The target was a DUF2911 domain-containing protein from Bacteroidota.

Target sequence: MKKILILFALLTAGTAIEGLAQKVLPSPKCVLTQTVGLTDITITYYRPGLKGRELDKLAKPGKVWRTGANNATEFKISNPITIGGQELPAGTYSLYSIPGDDEWTLIINKKLSWGTQYDEKQDVMRFPAKATRWDEKVETFTINISDIDKNGKDANLELRWGNVSVKAPFTVSK

Starting minibinder sequence: MYTIEELEQKLDELTDKYLFGLVEETKDFDSPPPKFEDPEIQKAFKEYLEYGRQWKELKKKQQ

Backbone model:
Amino acid sequence: MKKILILFALLTAGTAIEGLAQKVLPSPKCVLTQTVGLTDITITYYRPGLKGRELDKLAKPGKVWRTGANNATEFKISNPITIGGQELPAGTYSLYSIPGDDEWTLIINKKLSWGTQYDEKQDVMRFPAKATRWDEKVETFTINISDIDKNGKDANLELRWGNVSVKAPFTVSK
Amino acid sequence: MYTIEELEQKLDELTDKYLFGLVEETKDFDSPPPKFEDPEIQKAFKEYLEYGRQWKELKKKQQ
């Protein structure tokens, strides 16, 4: 009878679908690509949640942090930019940070690795970024390219987590 | 034997559940774990370093 054959096919298909399912990562991966002017900015990172924890226990003031979870946050630019008053050539970098009160230090580094494998000898630049506090909590760590100016060249690199917003202005070369 | 992706999953799970904010100061998977009073955290840190060592070995082979 053809009914048994149909049931077997449905079970096989269901099993195949379940076999492709990935485990849910506690800190999901994000790839953000934002064009500013003629420059593509790609940020690849893993997004931890607060999950009832205090931000200063997760991103500790005065300590170097991978600016995310798991692999170090990757920051790729297709053309040179000026950030922190310094020119950064086109390329792929890691982004680290040192949390502070009214000011965070952002760190551009050449090493692309697991986020605790930071090597300060491979720093390309360090620069301050303004930190502000907001009443609304951001649960999931968020990196944006925000405040894209109508001049097509100026924007902010923005970090949001918990009650903190960190902004670093940059200008694309084209 | 775990794949790179499986090792990254295990590292993420241990970090998120037990070790977030603690592992940032560990720069080397081969170092002994710091001493913690909580035995659950101590065990999690030992597991984290072991999976990290395996991950590092596999990443070297990709080069």

All structures and outcomes described here were computed, not measured, with each design judged at its predicted interface.

## Round 1: Positions 15, 27 and 50

Thr15→Asp, Lys27→Ser and Glu50→Ser together gave a better predicted binder, which became the running best. In the binder's first helix, Thr15 had lacked a steady partner, whereas Asp15 formed a salt bridge with target Arg66, and binder Glu24 lost its own. In the binder's loop, position 27 traded a backbone hydrogen bond to target Gln117 for one to Thr116. Position 50, in the second helix, made no lasting contact either way. The new charge pair may have helped, but no mutation was tested alone.

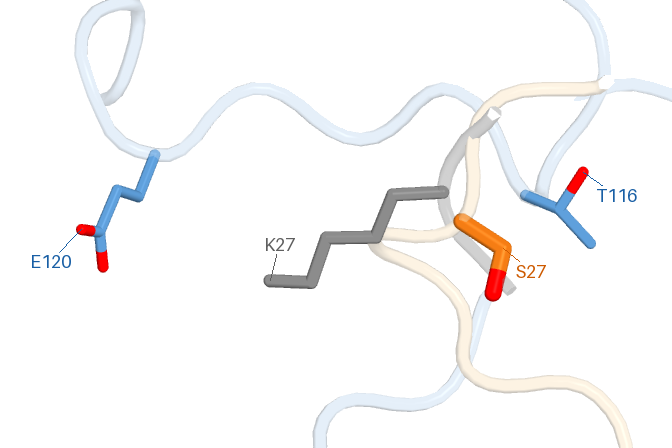
Lys27→Ser beside target Thr116 and Glu120, with the old side chain in gray, the new one in orange and target residues in blue. In every panel, a dashed line is a polar contact in that particular model; the text counts only contacts that most of the models share.

## Round 2: Positions 8, 24 and 55

Predicted binding was greatly reduced by Glu8→Tyr, Glu24→Tyr and Trp55→Ile. Binder Glu8 had hydrogen-bonded to target Asn71 and lain against Trp114, binder Trp55 had covered target Ser113 and Trp114, and Glu24 had only grazed the target. The variant could not be placed reliably, though disturbed packing around target Trp114 was one plausible cause.

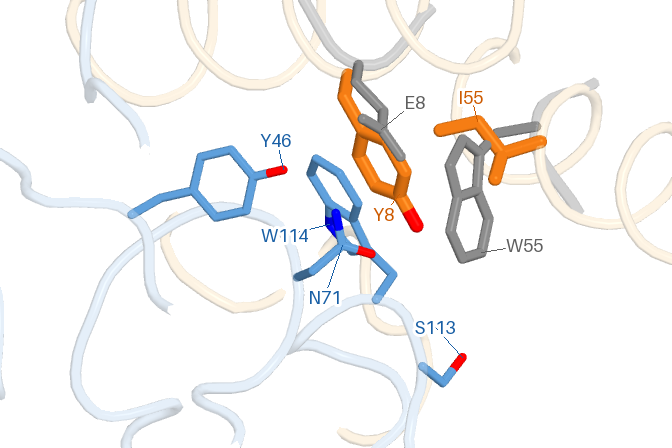
Glu8→Tyr and Trp55→Ile laid onto the earlier pose, near target Asn71, Ser113 and Trp114.

## Round 3: Positions 5, 11 and 20

The variant with Glu5→Ser, Leu11→Glu and Phe20→Tyr was a far poorer predicted binder, and its position on the target was uncertain. Binder Glu5 had had no steady partner, but Leu11 had rested on target Trp114, and Phe20 on target Pro48, Leu58 and Ala69. Adding polar groups at these hydrophobic contacts may have been costly, although the individual effects could not be separated.

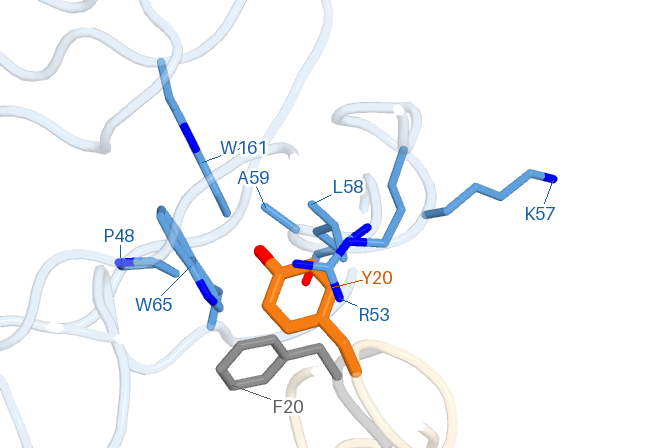
Phe20→Tyr laid onto the earlier pose, among target residues including Pro48, Leu58 and Trp161.

## Round 4: Position 23

Val23→Thr improved predicted binding and was carried forward. In the binder's loop, valine had leaned on target Thr116, while threonine hydrogen-bonded to target Arg66. Binder Glu24 also regained its salt bridge to that arginine, though binder Glu8 lost its bond to target Asn71. Threonine keeps valine's branched shape but replaces a methyl with a hydroxyl, which probably suited the charged neighbor.

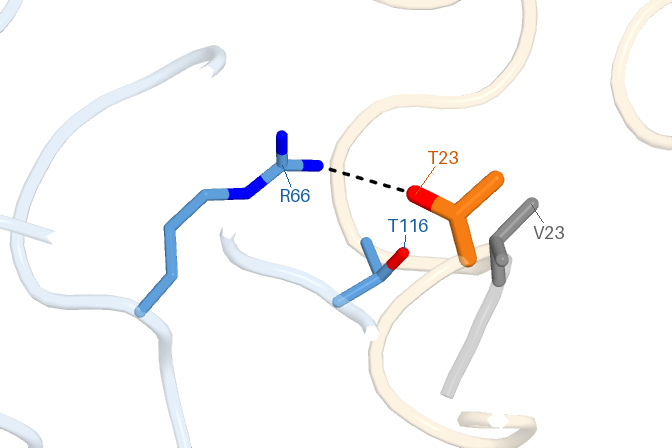
Val23→Thr with target Arg66 and Thr116.

## Round 5: Position 29

With Phe29→Tyr, predicted binding fell sharply. This binder loop residue had been nestled against target Trp114 and Gln117, and the variant yielded no dependable binding arrangement. As only a hydroxyl had been added, the site appeared intolerant of extra polarity or length.

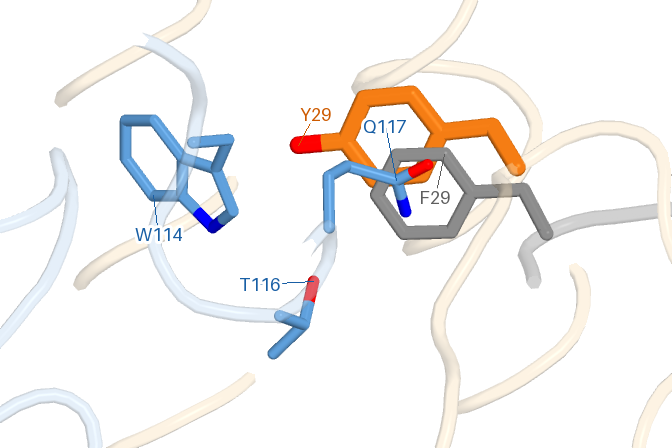
Phe29→Tyr near target Trp114, Thr116 and Gln117.

## Round 6: Position 12

Asp12→His made a much poorer predicted binder. From the first helix, the aspartate had hydrogen-bonded to target Asn70 and to both the side chain and backbone of Ser27. Histidine instead lay against target Leu25, Tyr46, Asn70 and Trp114, and the binder shifted, losing the hydrogen bonds from its Asp16 and Thr23 to target Arg53 and Arg66. New bonds elsewhere did not compensate, suggesting that the compact carboxylate had held the helix in register.

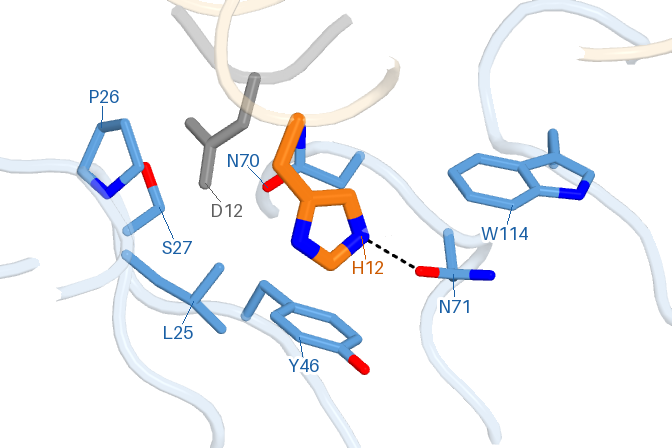
Asp12→His among target residues including Leu25, Ser27, Asn70 and Trp114.

## Round 7: Position 24

Predicted binding improved with Glu24→Asp, giving a new running best. The shorter loop residue kept the contact with target Trp65 and the salt bridge to Arg66, and added a hydrogen bond to the Arg66 backbone. Removing a methylene seemingly positioned the carboxylate better without sacrificing its charge.

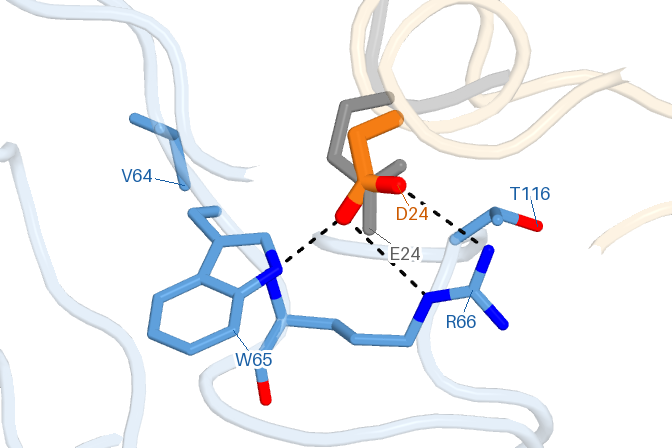
Glu24→Asp beside target Val64, Trp65, Arg66 and Thr116.

## Round 8: Position 24

Asp24→Pro greatly reduced predicted binding. No trustworthy model of the complex emerged. Proline cannot supply the salt bridge or side-chain hydrogen bond that aspartate offered target Arg66, and its ring may also have strained the binder's loop.

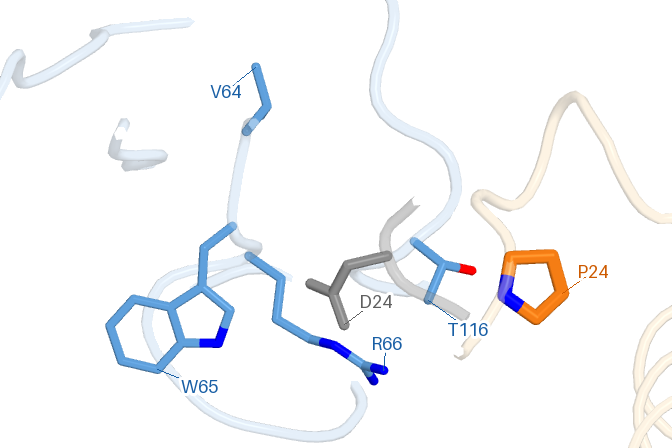
Asp24→Pro laid onto the earlier pose, beside target Trp65 and Arg66.

## Round 9: Position 29

The Phe29→His variant was a considerably poorer predicted binder. Histidine did not hold phenylalanine's contacts with target Trp114 and Gln117, and binder Asp24 lost its bond to the target Arg66 backbone. Extra packing by binder Phe20 did not make up the difference. Together with the tyrosine result, this implied that the site preferred a nonpolar ring, and that aromaticity alone was insufficient.

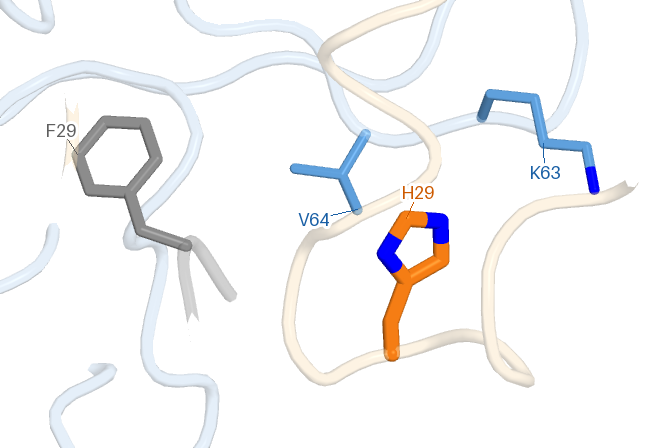
Phe29→His, with the old binder laid onto the new pose, shown with target Lys63 and Val64.

## Round 10: Position 26

Thr26→His produced a better predicted binder and was retained. Both residues merely brushed target Thr116 and Gln117 from the binder's loop. Nearby, binder Glu25 gained packing against target Lys63, while binder Asp24 lost its contact with target Trp65. Direct contacts did not explain the gain, which may have reflected a small adjustment of the loop.

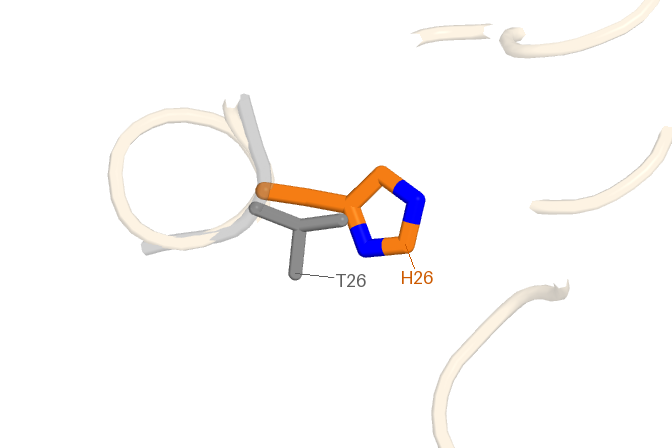
Thr26→His, with no target residue close enough to be drawn.

## Round 11: Position 25

After Glu25→Lys, predicted binding was severely reduced. The binder's glutamate had formed salt bridges with target Lys60 and Lys63. The variant could not be positioned with confidence, but reversing the charge presumably replaced attraction with repulsion.

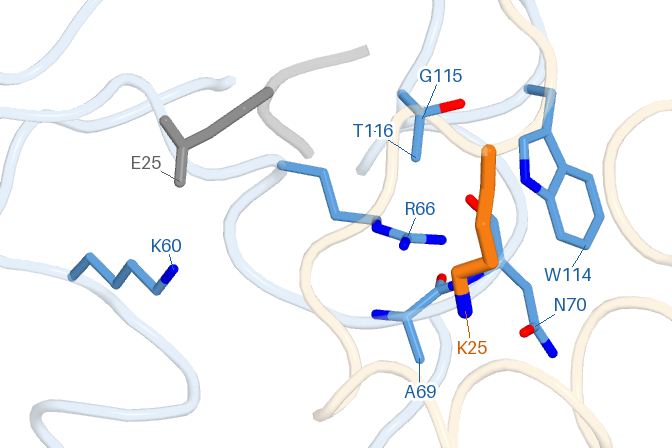
Glu25→Lys laid onto the earlier pose, with target residues including Lys60, Arg66 and Thr116.

## Round 12: Position 25

Glu25→Tyr also gave a far poorer predicted binder. Tyrosine only skimmed target Val64, leaving the salt bridges to target Lys60 and Lys63 unreplaced, and binder Phe29 lost a backbone hydrogen bond to target Gln117. Because even an uncharged replacement fared badly, the lost attraction probably mattered in itself.

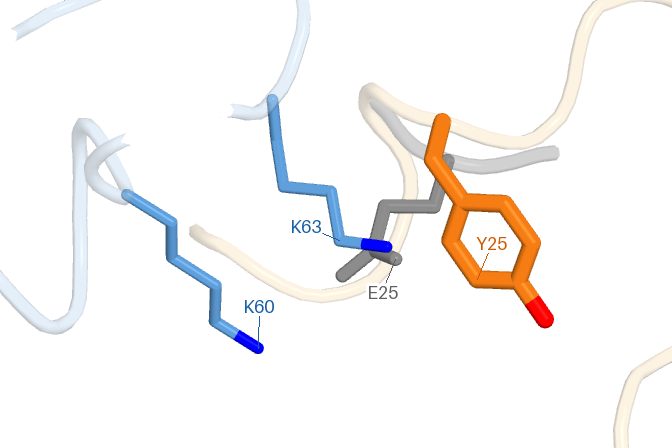
Glu25→Tyr with target Lys60 and Lys63.

## Round 13: Position 5

Glu5→Asp left predicted binding essentially unchanged, and the running best kept its glutamate. Neither residue, near the start of the first helix, engaged the target consistently, so shortening the side chain probably had little to disturb.

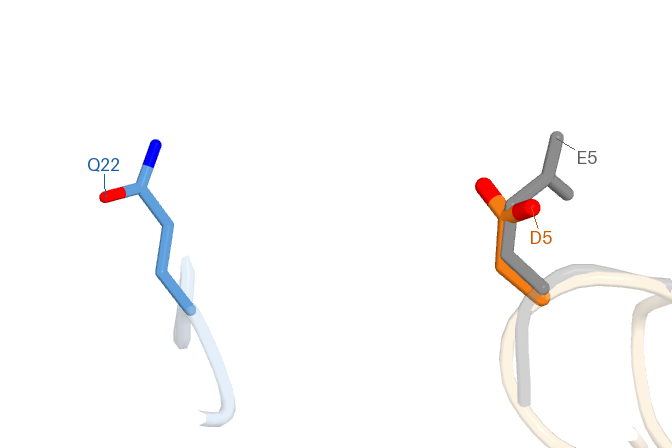
Glu5→Asp near target Gln22.

## Round 14: Positions 11, 15 and 25

Combining Leu11→His, Asp15→Ser and Glu25→Leu caused a large drop in predicted binding, and the binder's placement became uncertain. The mutations removed the leucine lying against target Trp114, the acid paired with target Arg66, and the acid paired with target Lys60 and Lys63. Any of these losses could have contributed.

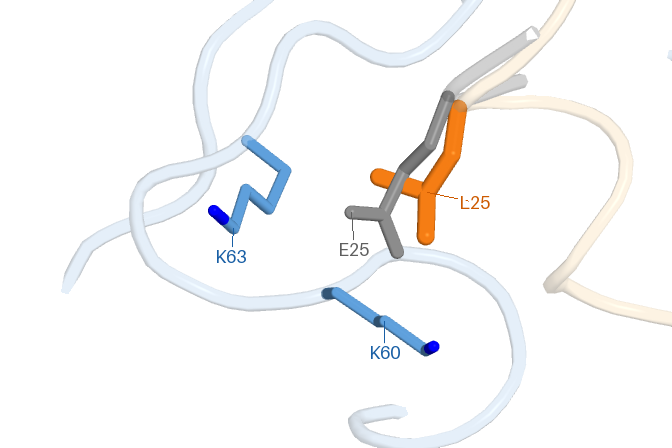
Glu25→Leu laid onto the earlier pose, with target Lys60 and Lys63.

## Round 15: Positions 15, 20 and 26

Asp15→Glu, Phe20→His and His26→Val resulted in a much poorer predicted binder. Binder Glu15 preserved the salt bridge to target Arg66, and Val26 remained peripheral. Binder His20, however, left phenylalanine's partners, target Pro48 and Ala69, to touch Leu58 and hydrogen-bond to Arg53. Binder Asp12 and Glu25 also lost some packing. The change at position 20 was the most conspicuous, but it was not isolated.

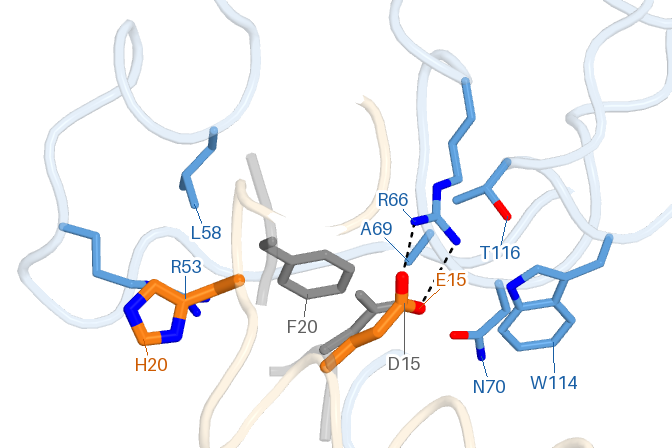
Phe20→His and Asp15→Glu with target residues including Arg53, Leu58, Arg66 and Ala69.

## Round 16: Positions 20, 21 and 25

Predicted binding was greatly reduced with Phe20→Tyr, Gly21→Phe and Glu25→Asp. Binder Tyr20 packed extensively and hydrogen-bonded to target Trp65 and the Gly68 backbone. Yet Phe21 lacked glycine's backbone bond to target Lys60, and Asp25 scarcely reached target Lys63, forming no salt bridge. These losses may have outweighed the new contacts, with the shorter acid perhaps unable to span the gap.

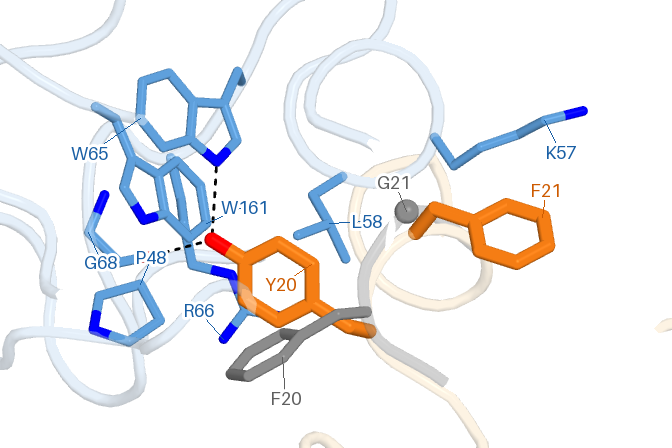
Phe20→Tyr and Gly21→Phe among target residues including Pro48, Lys57, Trp65 and Gly68.

## The final design and the target's preferences

The best design overall came from round 10 and carried Thr15→Asp, Val23→Thr, Glu24→Asp, Thr26→His, Lys27→Ser and Glu50→Ser. It was a far better predicted binder than the starting design, with a confidently modelled interface.

Final sequence: MYTIEELEQKLDELDDKYLFGLTDEHSDFDSPPPKFEDPEIQKAFKEYLSYGRQWKELKKKQQ

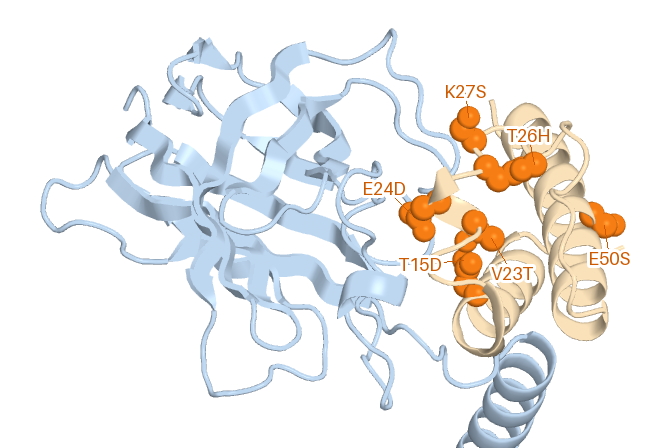
The final complex, with the target in pale blue, the binder in pale orange and side chains that differ from the start as orange spheres.

The predictions favored well-placed acidic and polar groups facing the target's basic loops. Binder Asp15, Thr23 and Asp24 converged on target Arg66, while binder Glu25 paired with target Lys60 and Lys63. Binder Asp12 anchored the first helix at target Ser27 and Asn70, and binder Asp16, never varied, paired with target Lys51 and Arg53. Length appeared to matter alongside charge, with aspartate preferred at position 24 and, less certainly, glutamate at 25.

The predictions also favored hydrophobic packing around target Trp114, supplied by binder Leu11, Phe29 and Trp55, and against target Pro48 and Ala69, supplied by binder Phe20. The evidence was clearest for Phe29, since the others, like Gly21, were changed only in combinations. The substitutions to avoid, according to these models, were polar rings at binder position 29, histidine at 12, proline at 24 and loss of the negative charge at 25.